# Shaping a minibinder against a hydrogenase maturation protease

The starting design, a 94-residue minibinder, lay against its target using mainly its first and fourth helices and its N-terminal tail. The target was a hydrogenase maturation protease from Gammaproteobacteria.

Target sequence: MANRTLIFGFGNMGRQDDGLGVLLATHIKHMQFLGVDVDMNYQLNAEDALKISDYDMVIFADASVAIESSFELMPLEAESCIAFSTHAMTPGSILAMAEQLYDAKPKCYVLHIRGYEWEFGAPLSAHAKENLELTKAYIEDYLLNQKQPAA

Starting binder sequence: SRRKLSRKEKSRRLIVLVTYLIDYLLENVDPKNKELRKILKKYNKEFKEVIENGEPVDLEEVREFLKMLKKNGGAISEQPRRFVKLLLKFEDEI

Predicted starting complex, target first:
């Protein structure tokens, strides 16, 4: 069976650079890589644990203020306790739910894309736009080494 | 990808995750909602004993508890509510 990869971009498209993860995912969806599915939402929810349980690899894409580089692909570890927030789930909690409920062990990563500005209704900041283009190039190369674009 | 799980394995995973949910709710539900908290404490003790003693899981009782939480959705936050629905869906497949 061919390996199945999920790209899951999340963030608020209406809040400037918080849309970076969704914009990356949208780009990858248009490329139609074989064996690569794409999902997008403004946040992660508990039911996403079922979705990721069907994949061999999952890459969560999100905006970040915490990294010094333009982007960073980091391995994800399941959280030891499932942490519910008031509103959104973390990737680590989603992975923990998938492991504990479904015995699913997808290889998971978070693709952090550095953002700078979070103004409602504004377009991406200039620096975020540059980082997005670099991230697109990186992830395309990454996926090409594993998958082929759909015909 | 996920492995096919036996009915026994699914039942055990379900009740374990239900106790994690209850632990979270006991830390996060309004302290003034004494009625819900009493129910949560009762089921937490009962379900943890089932797990610790290796007893068979009473799936109907777990389902009734999850339905009660769903009915009391206004007293719990969004992600626990979504998790309750996920657990009910999972139980339907056992």

On the binder's first helix, R13 reached target E99, Q100 and D103, while L21 and Y24 met target F84. On the fourth, Q79 and R82 made polar contacts around target N45, and F83, L86, L87 and F90 covered a hydrophobic patch including target M97, L101 and Y102. The tail's R2 and R3 paired with target D54 and D103.

All structures and binding effects here were computed, and only experiments could confirm them. Each variant carried one binder mutation and was compared with the best design so far.

## L to F at position 86

Binder L86, on the fourth helix, rested against target E47 and L101. Changing it to phenylalanine was strongly disfavored by the calculation. No reliable binding arrangement emerged, so crowding by the rigid ring could only be a guess.

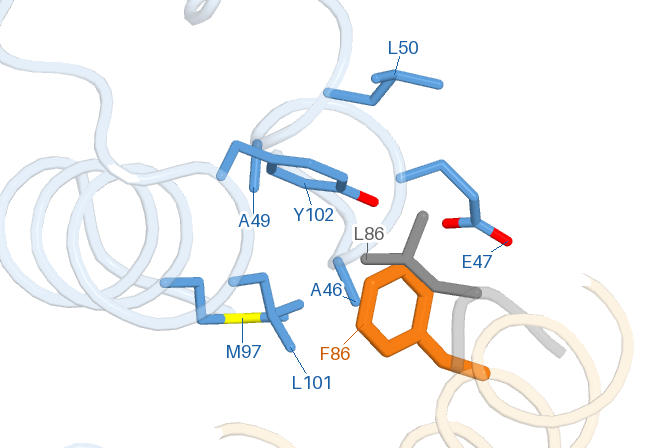
L to F at position 86 near target E47, M97 and L101, with the old side chain gray, the new one orange and target residues blue. The close-ups each come from a single predicted structure, whose polar contacts are dashed; a bond that most other predictions lack is treated as absent in the text.

## F to V at position 90

A turn farther along, binder F90 lay on target L101 and Y102. The calculation disfavored valine here. V90 still touched both residues, but binder L87 lost its contact with L101, suggesting that the smaller side chain supported this hydrophobic patch less well.

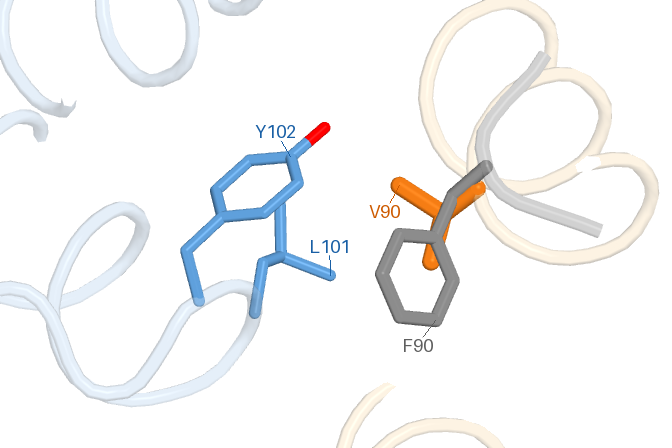
F to V at position 90, with target L101 and Y102.

## S to A at position 77

Binder S77, in the loop before the fourth helix, only grazed target S85 and T86. Alanine was favored by the calculation and was carried forward. A77 settled against T86. Serine had made no hydrogen bond to the target, so a plain methyl group probably fitted at less cost than a hydroxyl that prefers water.

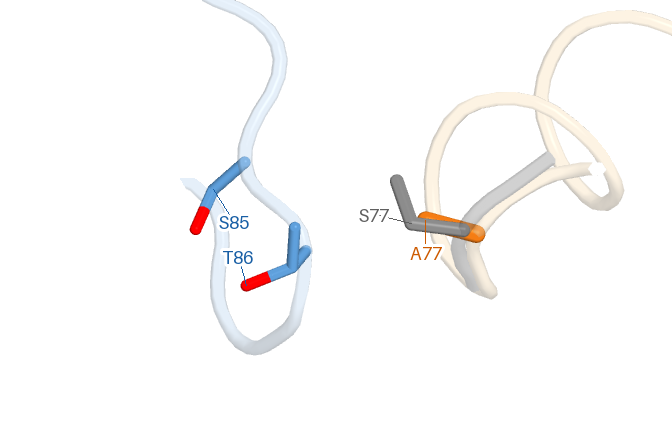
S to A at position 77, with target S85 and T86.

## L to F at position 21

On the first helix, binder L21 now just brushed target F84. The phenylalanine variant was disfavored. Its ring did pack against F84, but binder L17 lost contact with target Q100. The extra bulk may have improved one contact by disturbing the helix's fit nearby.

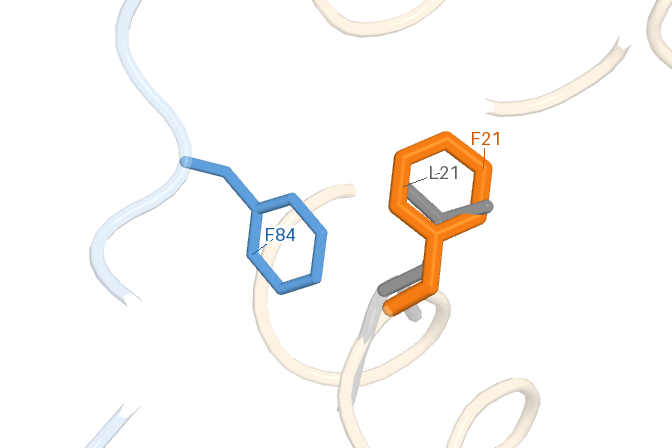
L to F at position 21, with target F84.

## L to F at position 86, with A77 in place

Binder L86 still touched target E47 and L101 when phenylalanine was tried in the alanine-bearing design. The calculation again strongly disfavored it. With no dependable model of the complex, the cause remained unclear.

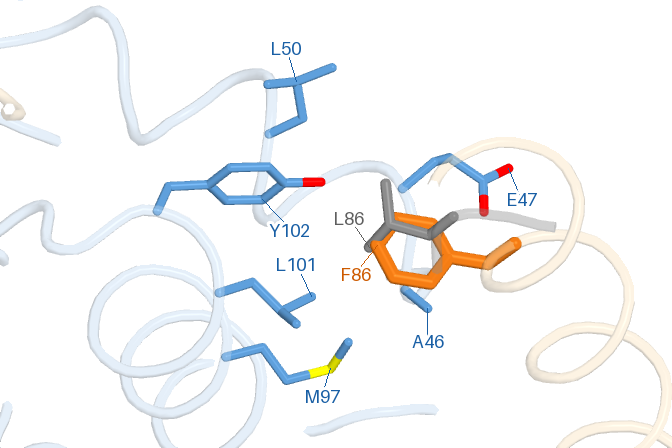
L to F at position 86, with target residues including E47, L50 and L101.

## F to V at position 83

Binder F83 sat against target A46, F84 and M97. The calculation favored valine, and this variant became the best design so far. V83 gave up A46 but kept F84 and M97, while on the first helix R13 gained contact with target L101 and V16 with target Q100. Removing the ring may have let the binder settle more closely.

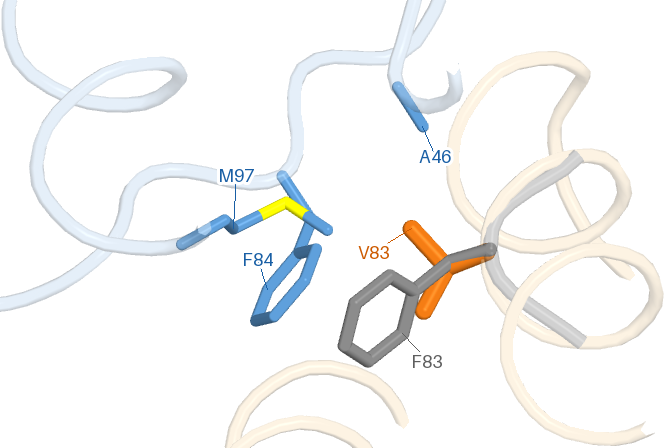
F to V at position 83, with target A46, F84 and M97.

## Q to R at position 79

Binder Q79 hydrogen-bonded to target N45 and the backbone of A46 and H87, and nestled among S85, A88 and M89. Arginine was strongly disfavored, leaving no convincing bound structure. Glutamine's neutral amide both donates and accepts hydrogen bonds, and a longer, charged donor probably could not reproduce that network.

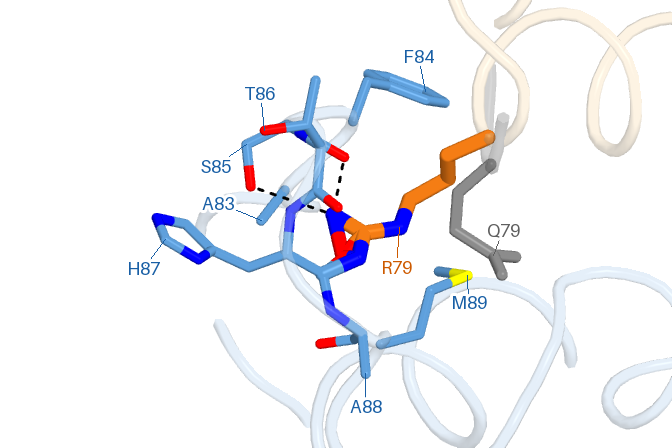
Q to R at position 79, with the target stretch from A83 to M89.

## E to Q at position 78

Binder E78 made a backbone-to-backbone hydrogen bond with target T86. The calculation was essentially indifferent to glutamine, so glutamate stayed. Q78 bonded to target Q43 instead. Elsewhere, binder S1 gained a backbone bond to target Y55, while binder E9 approached the like-charged target D103. These changes may have offset each other, or simply mattered little.

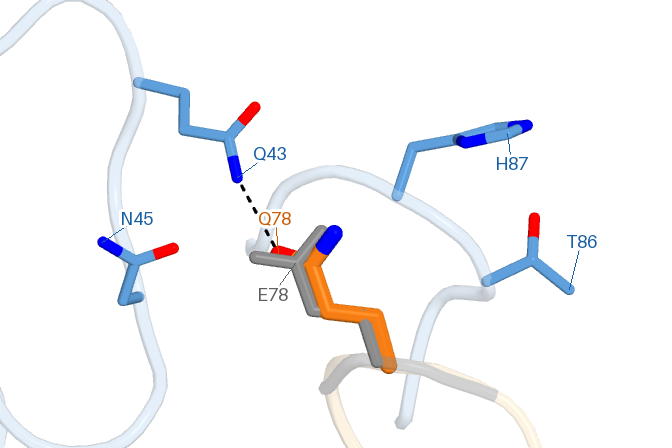
E to Q at position 78, with target Q43, N45, T86 and H87.

## R to K at position 13

Binder R13 hydrogen-bonded to the backbone of target E99 and Q100, touched Q100, L101 and D103, and formed a salt bridge with D103. Lysine was strongly disfavored by the calculation. K13 still touched Q100 and D103 and kept its own backbone's bond to Q100, but lost the salt bridge, the L101 contact and the bonds to the target backbone. Positive charge was apparently not enough: arginine's broad guanidinium group can engage several acceptors at once.

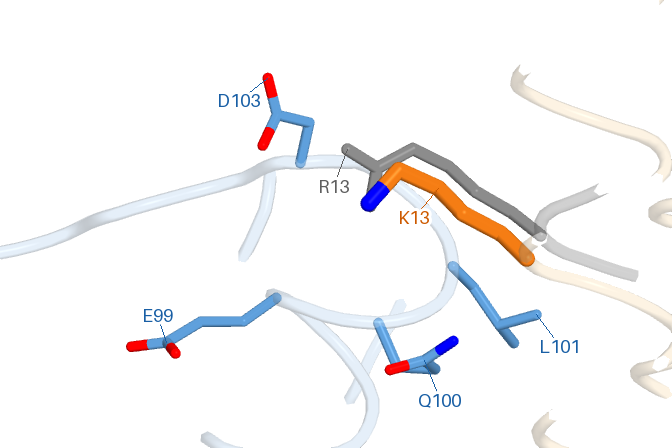
R to K at position 13, with target E99, Q100, L101 and D103.

## R to D at position 13

The same binder arginine, bridging the target backbone and D103, was next changed to aspartate. The calculation strongly disfavored this variant and gave no trustworthy placement. A short, negative side chain would be expected to repel D103 and offer no hydrogen bonds to backbone carbonyls.

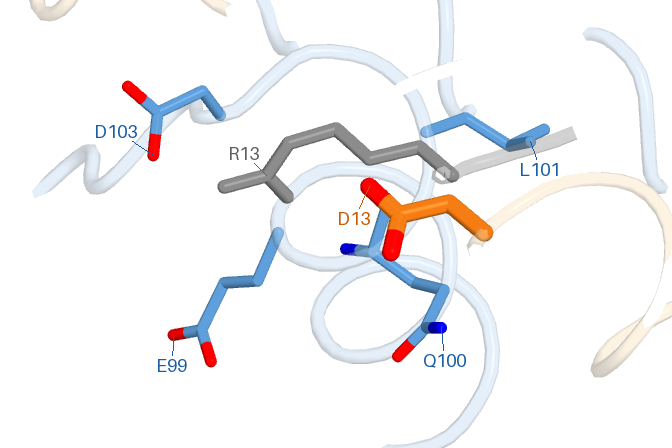
R to D at position 13, with target E99, Q100, L101 and D103.

## Y to Q at position 20

Binder Y20, on the first helix, leaned on target Q100. Glutamine was favored by the calculation and joined A77 and V83 in the best design so far. Q20 hydrogen-bonded to Q100, and matching one amide with another plausibly explained the gain. It came even though binder R13 lost contact with target L101, V16 with Q100, and E78 with T86.

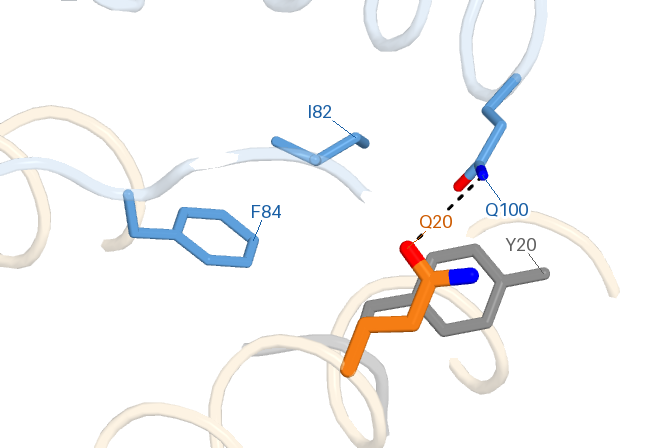
Y to Q at position 20, with target I82, F84 and Q100.

## L to F at position 86, with A77, V83 and Q20 in place

Binder L86 now touched only target L101. Phenylalanine was disfavored by the calculation, though less severely than before. This time the ring was modelled against target A46, E47, L50, M97, L101 and Y102, and binder R13 regained L101. However, binder Q79 lost its bond to the A46 backbone, and R82 stopped packing against E47. The ring seemed to win its contacts at its neighbors' expense.

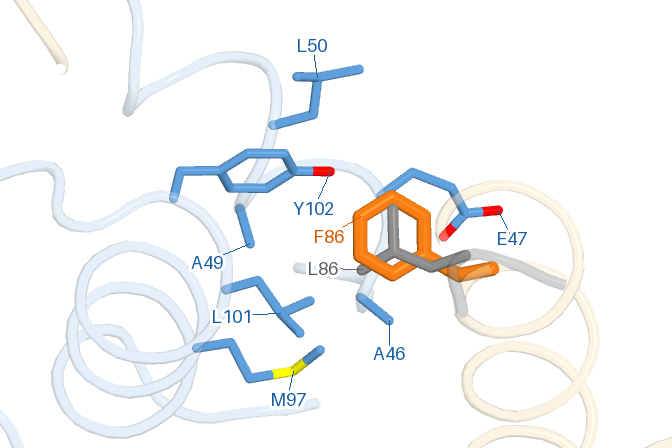
L to F at position 86, with target residues including A46, E47, M97 and L101.

## R to Y at position 82

Binder R82 lay along target N45 and E47, making a salt bridge with the latter. The calculation disfavored tyrosine. Y82 retained only the N45 contact, so losing the charged partner for E47 was the likely cost.

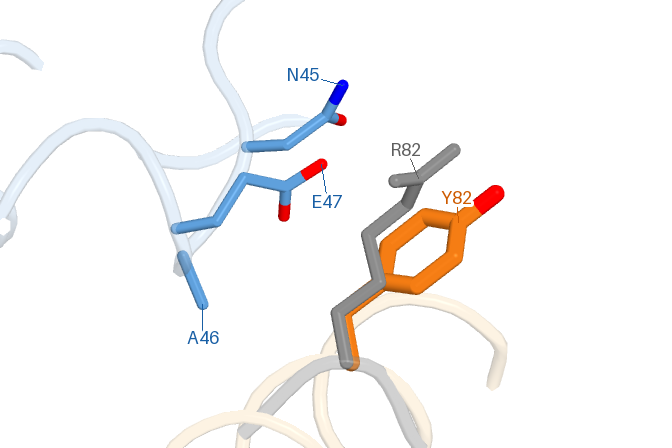
R to Y at position 82, with target N45, A46 and E47.

## L to V at position 86

Binder L86, resting on target L101, was changed to valine. This was neither clearly favored nor disfavored, and leucine was retained. V86 touched target A46, E47 and M97 instead, while binder R3, L5 and R13 lost packing against target D103, Y102 and Q100, respectively. The site appeared to tolerate a smaller aliphatic group more readily than a ring.

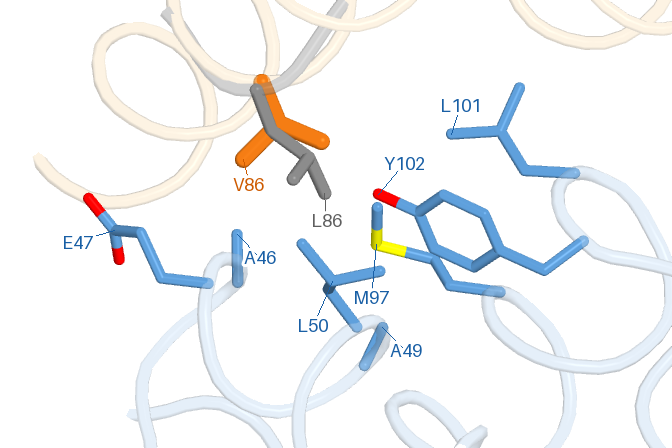
L to V at position 86, with target residues including A46, E47, M97 and L101.

## R to L at position 13

Binder R13 still held the backbone of target E99 and Q100 and paired with D103. Leucine was strongly disfavored by the calculation, and no credible complex resulted. A hydrocarbon side chain can supply neither the hydrogen bonds nor the charge, which probably explained the loss.

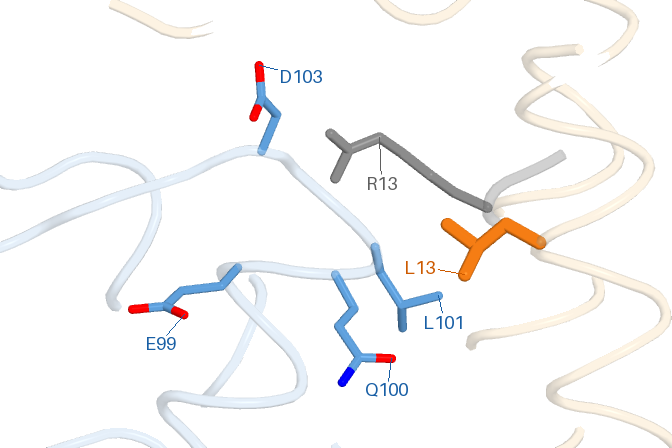
R to L at position 13, with target E99, Q100, L101 and D103.

## The resulting design

The best design overall combined S to A at position 77, F to V at position 83 and Y to Q at position 20. The calculation strongly favored it over the start and modelled its interface with confidence.

Final binder sequence: SRRKLSRKEKSRRLIVLVTQLIDYLLENVDPKNKELRKILKKYNKEFKEVIENGEPVDLEEVREFLKMLKKNGGAIAEQPRRVVKLLLKFEDEI

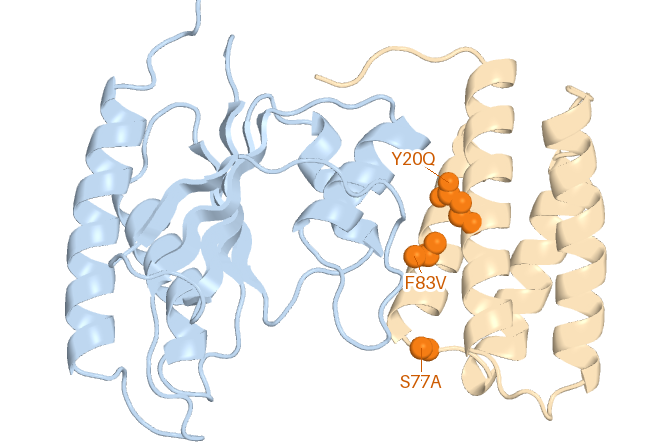
The final complex, with the target pale blue, the binder pale orange and the side chains that differ from the start as orange spheres.

## What this target wants from a binder

The predictions favored precise polar partners: arginine at binder position 13 for target D103 and the E99–Q100 backbone, glutamine at 79 for target N45 and nearby backbone, arginine at 82 for target E47, and glutamine at 20 for target Q100. The tail's salt bridges and binder Y24's hold on target F84 were also present in the final model, but went untested.

In the hydrophobic contacts, the preferred size depended on position: alanine at 77 against target T86, valine at 83 against F84 and M97, leucine or valine at 86, and phenylalanine at 90 over L101 and Y102. The predictions argued against phenylalanine at 21 or 86, valine at 90, tyrosine at 82, arginine at 79, and every replacement tried for R13, even lysine.